# Side-chain swaps in a minibinder against a Patescibacteria tail protein

The target is a tail protein from a Patescibacteria bacterium.

Target sequence: MPSEIRQKDIASANFTMTLASLLNGSARQSTLVSNSSDYPAALIGLKITSGATAPTAGSLYSVYLLRDIGTVVDDGAGASDTAITIENAPLLGTIVVTATINKAFYGVFDTWSLGPLGPTFGIAVKNSSGQALNATEANHVKEYIFYVPEIQ

Starting binder: ESFVEKALEKAREILKEFGIESIFLRFFRLSEEEDPEELVLNSVKSLSWKDDGNSTIELLTKYTFEKVGDKKYRLISKVKQDKTYEKKN

Co-folded model of the target and the binder:
């Protein structure tokens, strides 16, 4: 883990990632984020809002980490805000969905347990809820903040 | 205040209800008043909730750090935990 890094100097940022109307069974990736300061980890905050048709109760929104480990990013992810097929990318966690229309669901996800973040990373969201996500992008939030445990 | 900062404060409230001290919660508190000789922190893989209060927490690893200077810590143990907490309202 890096040393002598102060958390107060680290600002949060938004992923560039379109979740509006994401279909059931589909996954969407963010653009990839440069980690030029070589932070070991990020906390990811998501707000995902269900659509105008009730999702299946007990279903999931699933969140995956996409890391650049050299010349390859997890699941062959490119740099763009686009569709992706999830095969081997590590799961950050899930959000359990209720059968409620237009409802916000929230999650905080920590990358530390999955190992070093690497020089470039992004996330993907897979919608397994049975219905499309809310059609208004402003009803979704995708934000991160790098962090370092102090070990000086 | 950004969305992730607000989400972390909500996460802090939920974790406190379960008596869980976590790494990300700690980072936003170390700059205030506390400088303990030993930190025992949990890696919280994910925490989710909805507006009406149901929450789910997944823990993976318990970390123990010792103080080596002013607000400086060294990892001294790392123990894998696979624990899930759920609360229904």
């Amino acid at each position: 883990m890096p040393s002598e890094i102060r958390q107060k100097d680290i600002a949060s940022a938004n992923f560039t990632m379109t979740l509006a109307s994401l279909l059931n069974g589909s996954a969407r990736q963010s653009t990839l984020v440069s980690n030029s300061s070589d932070y070991p980890a990020a906390l990811i905050g998501l707000k995902i809002t269900s659509g105008a048709t009730a999702p299946t109760a007990g279903s999931l929104y699933s969140v995956y980490l996409l890391r650049d480990i050299g010349t390859v990013v997890d699941d062959g992810a490119g740099a763009s805000d686009t569709a992706i097929t999830i095969e081997n990318a590590p799961l950050l966690g899930t959000i359990v969905v209720t059968a409620t229309i237009n409802k916000a669901f929230y999650g905080v996800f920590d990358t530390w347990s999955l190992g070093p973040l690497g020089p470039t990373f992004g996330i993907a969201v897979k919608n397994s809820s049975g219905q499309a996500l809310n059609a208004t992008e402003a009803n979704h939030v995708k934000e991160y903040i790098f962090y370092v445990p102090e070990i000086q | 205040e950004s969305f992730v900062e607000k989400a972390l404060e909500k996460a802090r409230e939920i974790l406190k209800e379960f008596g869980i001290e976590s790494i990300f919660l700690r980072f936003f508190r170390l700059s205030e008043e506390e400088d303990p000789e030993e930190l025992v922190l949990n890696s919280v893989k994910s925490l989710s909730w909805k507006d009406d209060g149901n929450s789910t927490i997944e823990l993976l690893t318990k970390y123990t750090f010792e103080k080596v200077g002013d607000k400086k810590y060294r990892l001294i143990s790392k123990v894998k935990q696979d624990k899930t907490y759920e609360k229904k309202n």

All structures here are modeled, and every effect on binding is an estimate drawn from them, untested by experiment.

## 1. F3K

Where does F3K, in the binder's first helix, land relative to the starting design? Far below it in predicted binding. Phe3 nestles against the target's Gly45, Leu46, Lys47, Tyr106, Val141 and Glu143, whereas the lysine variant cannot be placed reliably. A flexible, charged chain is probably a poor substitute for a ring on this largely nonpolar patch. The start remains our working design.

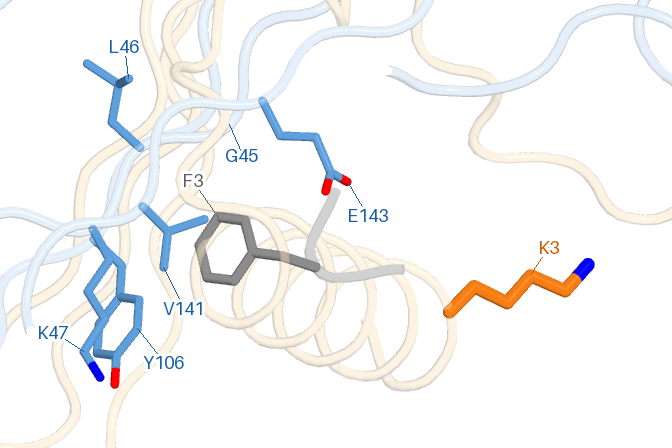
F3K laid onto the earlier pose, with the old side chain gray, the new one orange and target residues, including Gly45, Tyr106 and Val141, blue. Only one of the repeated predictions is pictured each time, with dashes for its possible hydrogen bonds; a bond that most other predictions lack is treated as absent in the text.

## 2. W49F

Does the binder attach better after W49F, in its first strand? No, it is predicted to attach less well. Trp49 makes a backbone hydrogen bond with target Tyr106 and lies across Tyr106, Gly107 and Val108. With phenylalanine the pose becomes uncertain, suggesting that a smaller ring covers too little of this strand.

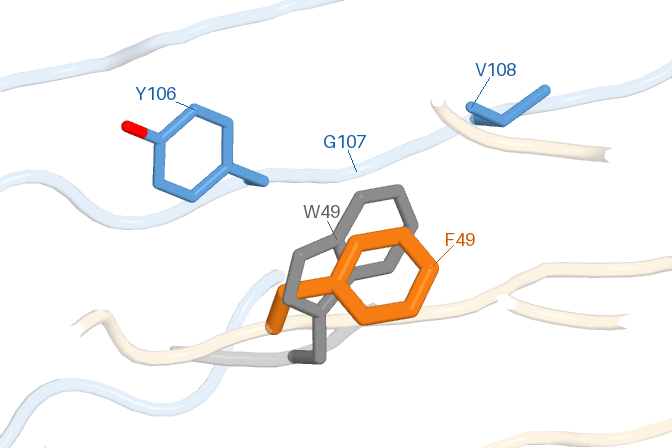
W49F beside target Tyr106, Gly107 and Val108.

## 3. S46M

Is S46M, on the same binder strand, expected to increase affinity? No, a large decrease is expected. Binder Ser46 sits against target Phe109. Methionine might seem a natural partner for that ring, yet no dependable complex emerges, perhaps because the longer chain lacks room.

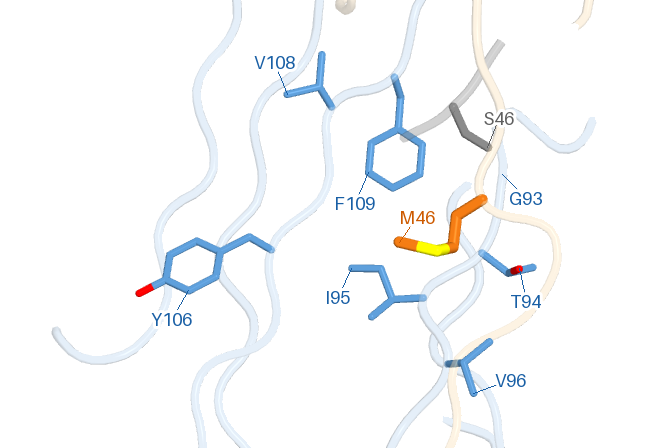
S46M laid onto the earlier pose, near target Gly93, Ile95 and Phe109.

## 4. S46W

Would S46W leave binding unaffected? No, predicted binding drops sharply. Tryptophan could in principle stack on target Phe109, but the serine's contact gives way to an unsettled pose. As with methionine, crowding is a plausible cause.

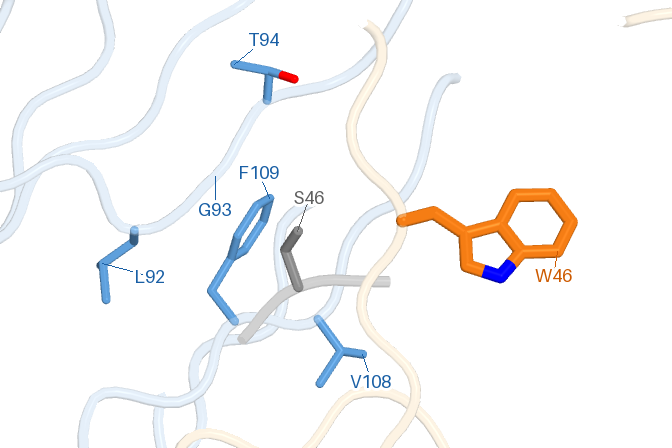
S46W laid onto the earlier pose, near target Leu92, Gly93 and Phe109.

## 5. V4A

Would the binder hold better or worse after V4A, in the first helix? Worse, by the prediction. Val4 rests against target Glu143 and Ile145, and its backbone hydrogen-bonds to Glu143. The alanine variant has no clear placement, so valine's branched side chain may help seat the helix.

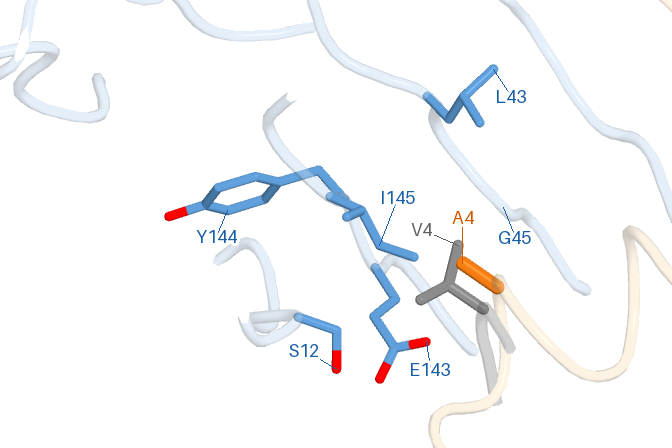
V4A with target residues including Gly45, Glu143 and Ile145.

## 6. V4R

Where does V4R land relative to the working design? Far below it in modeled binding. Arginine might have paired with target Glu143, but no trustworthy pose supports that idea. Taken with alanine, this suggests that the spot beside target Ile145 suits a medium-sized hydrophobic group.

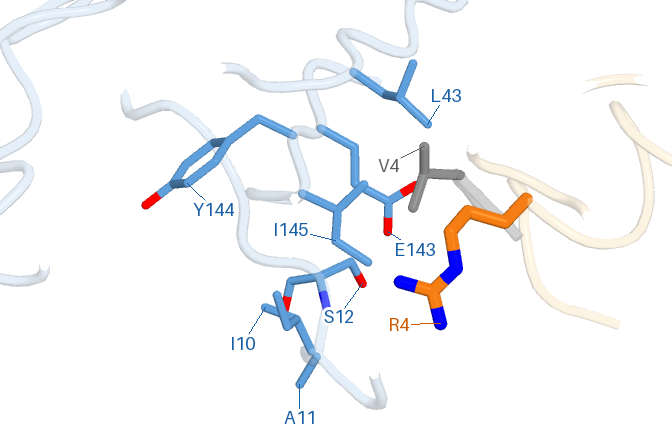
V4R with target residues including Ser12, Glu143 and Ile145.

## 7. S46E

Can you say whether the binder attaches better after S46E? It is predicted to attach far less well. Where serine fits against target Phe109, glutamate leaves the binding arrangement in doubt. Burying a charge may be costly, but what methionine, tryptophan and glutamate share is greater size. The working design keeps Ser46.

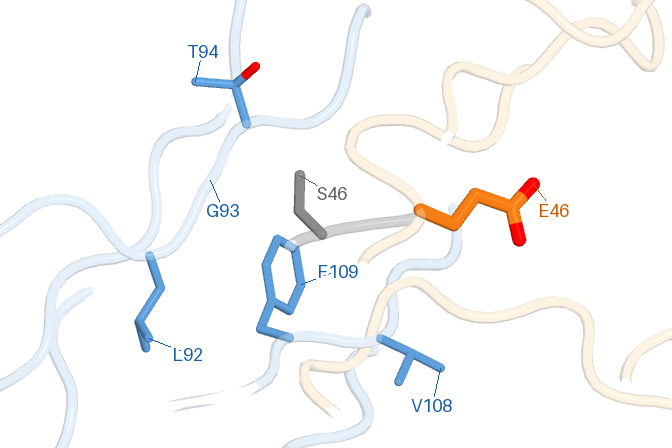
S46E laid onto the earlier pose, near target Leu92, Thr94 and Phe109.

## 8. L60D

Should we expect L60D, in the binder's second strand, to raise affinity? Yes, a large increase is expected. Leu60 has no consistent contact with the target, while aspartate just reaches target Ser113. Elsewhere, binder Asp51 loses its hydrogen bond to target Tyr106. A carboxylate may suit the serine hydroxyl better than leucine does, though so light a contact hardly explains the size of the gain. L60D enters the working design.

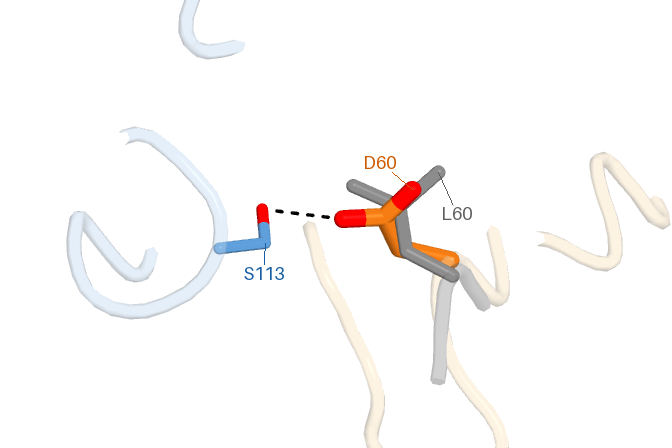
L60D beside target Ser113.

## 9. K71E

Is it true that K71E, in a binder loop, makes no difference? No, computed binding falls steeply. Lys71 grazes target Ile151 and Gln152, whereas glutamate lies against target Met1 and hydrogen-bonds to its backbone. Meanwhile binder Val4 loses contact with target Gly45, and binder Leu8 and Phe24 with target Val108. The new bond seems to come at the expense of hydrophobic packing, and Lys71 stays.

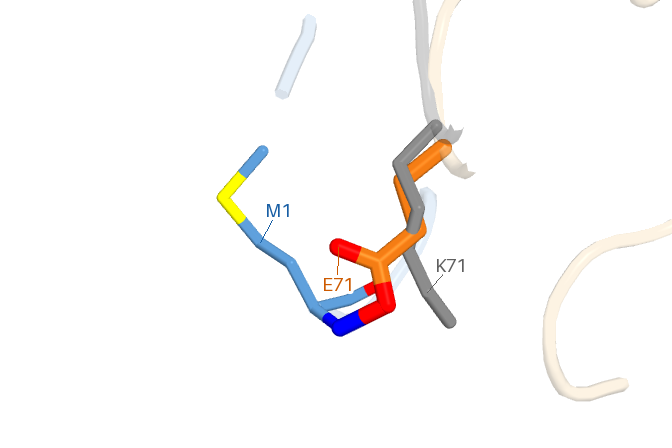
K71E beside target Met1, with the old binder laid onto the new pose.

## 10. V4A with Asp60 present

Now that it carries Asp60, would the binder grip more or less tightly after V4A? Much less tightly, by the prediction. Alanine keeps the backbone hydrogen bond to target Glu143 and still meets Glu143 and Ile145, but no longer reaches Gly45. Binder Leu8 also parts from target Val108, and binder Phe28 from target Ile151. Trimming one side chain apparently loosens the fit well beyond its own site, so Val4 is kept.

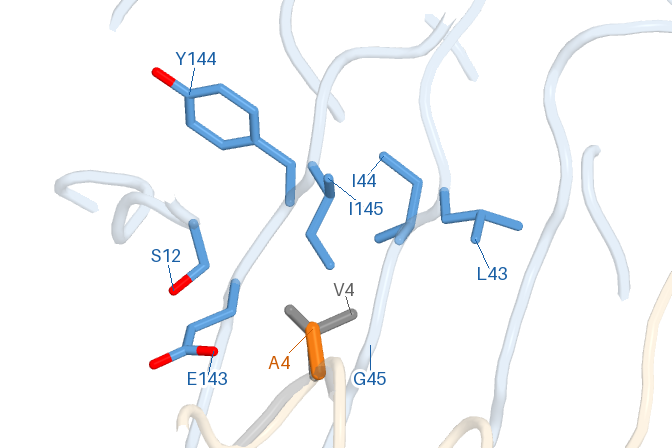
V4A with target residues including Leu43, Gly45, Glu143 and Ile145.

## 11. K50D

Where does K50D, in the first strand, stand against the working design? Above it in predicted binding. Lys50 leans on target Thr98 and Phe105. Aspartate gives up Thr98, keeps Phe105 and forms a salt bridge with target Lys103. Placing an acid near that lysine probably accounts for the gain, and the swap is carried forward.

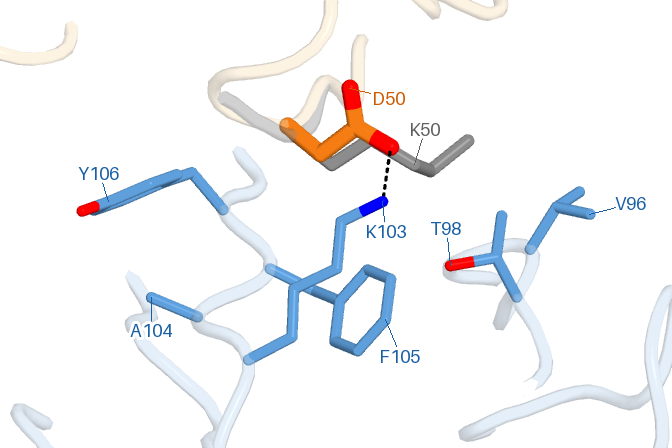
K50D with target residues including Thr98, Lys103 and Phe105.

## 12. L47V

Does the binder attach better after L47V, also in the first strand? Yes, it is predicted to attach better. Leucine and valine make the same backbone hydrogen bond with target Val108, and elsewhere binder Leu25 gains contact with target Tyr147. Valine's preference for strands may steady the pairing, although the local contacts do not show a cause. This swap joins the working design.

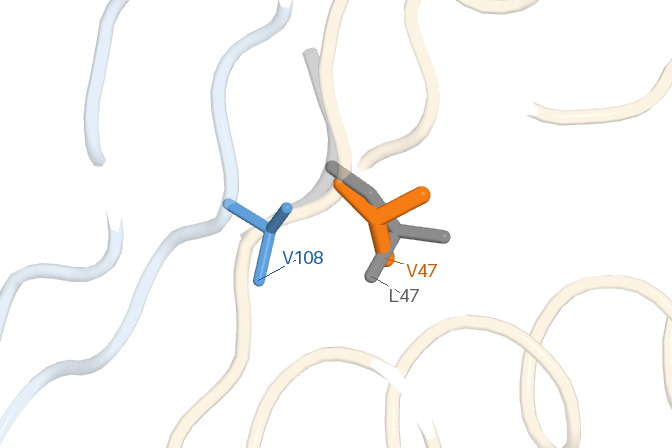
L47V beside target Val108.

## 13. E58N

Is E58N, in the second strand, expected to increase affinity? No, essentially no change is expected. Glu58 only brushes target Gly93, and asparagine finds no lasting partner, so little seems to be at stake. The working design retains Glu58.

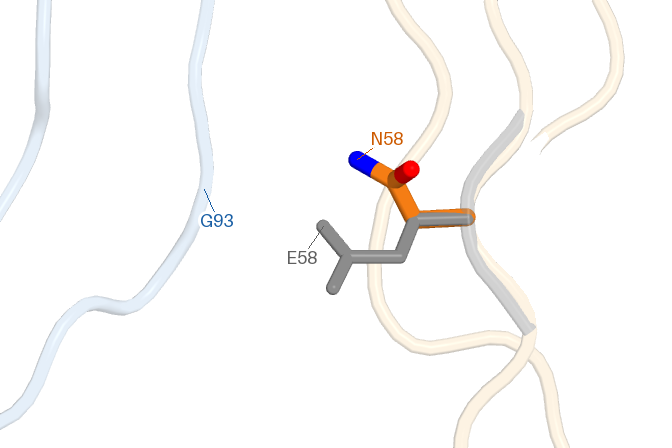
E58N beside target Gly93.

## 14. V44R

Would binding be unaffected by V44R, in the first strand? No, it is predicted to drop greatly. Either residue only skims target Asp110, but with arginine, binder Arg29 loses its packing against target Glu150. The local contacts leave the drop unexplained; valine may support the binder's own fold, and it stays.

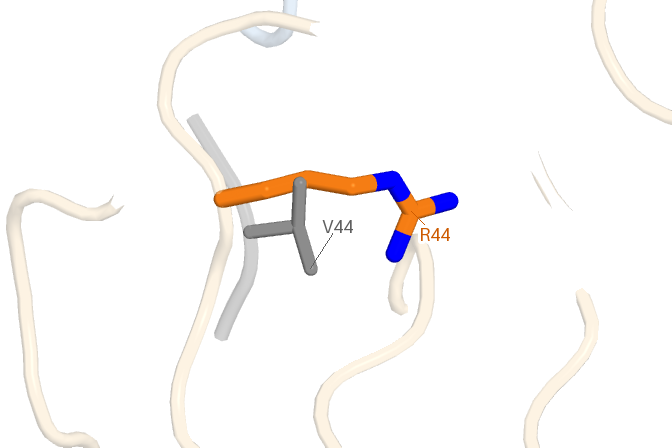
V44R, with no target residue close enough to be drawn.

## 15. W49V

Would the binder bind better or worse after W49V? Far worse, the prediction says. Tryptophan's spread over target Tyr106, Gly107 and Val108 is replaced by an ill-defined pose. With phenylalanine also falling short, broad side-chain surface appears to matter here, and Trp49 remains.

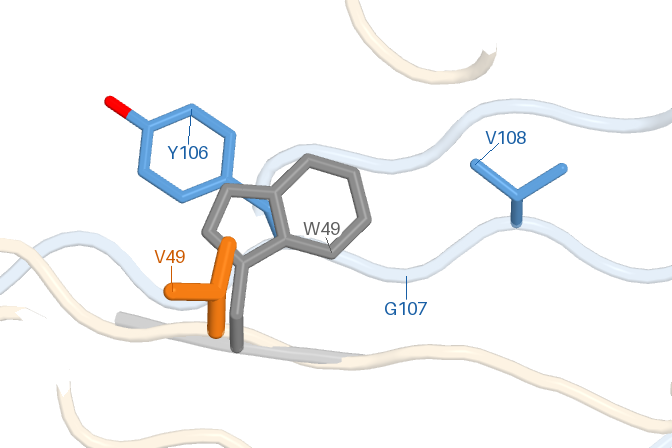
W49V beside target Tyr106, Gly107 and Val108.

## What this target wants from a binder

The best design overall carries the swaps L60D, K50D and L47V. Its interface is modeled with confidence, and its predicted binding is far better than that of the start.

Final binder: ESFVEKALEKAREILKEFGIESIFLRFFRLSEEEDPEELVLNSVKSVSWDDDGNSTIELDTKYTFEKVGDKKYRLISKVKQDKTYEKKN

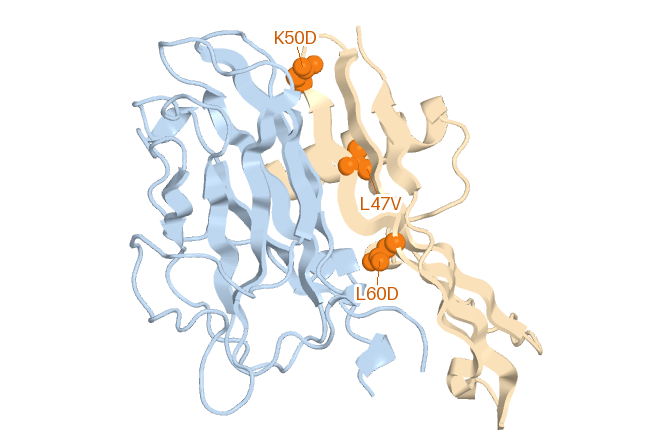
The whole final complex, with the target pale blue, the binder pale orange and the side chains that differ from the start as orange spheres.

The predictions favor a binder strand that pairs with the target's backbone, with binder Lys45, Val47 and Trp49 bonding to target Asp110, Val108 and Tyr106 respectively. Along it they prefer a small serine at 46, valine over leucine at 47 and a broad tryptophan at 49. In the binder's helix, they favor aromatic Phe3 and branched Val4 covering the target's sheet around Gly45 and Glu143.

Acids are favored where partners await them: in the final model, binder Asp50 and Asp52 form salt bridges with target Lys103, and binder Asp60 hydrogen-bonds to target Ser113.

The same predictions argue against enlarging binder position 46, shrinking 4 or 49, putting a positive charge at 3, 4 or 44, and reversing the charge at 71.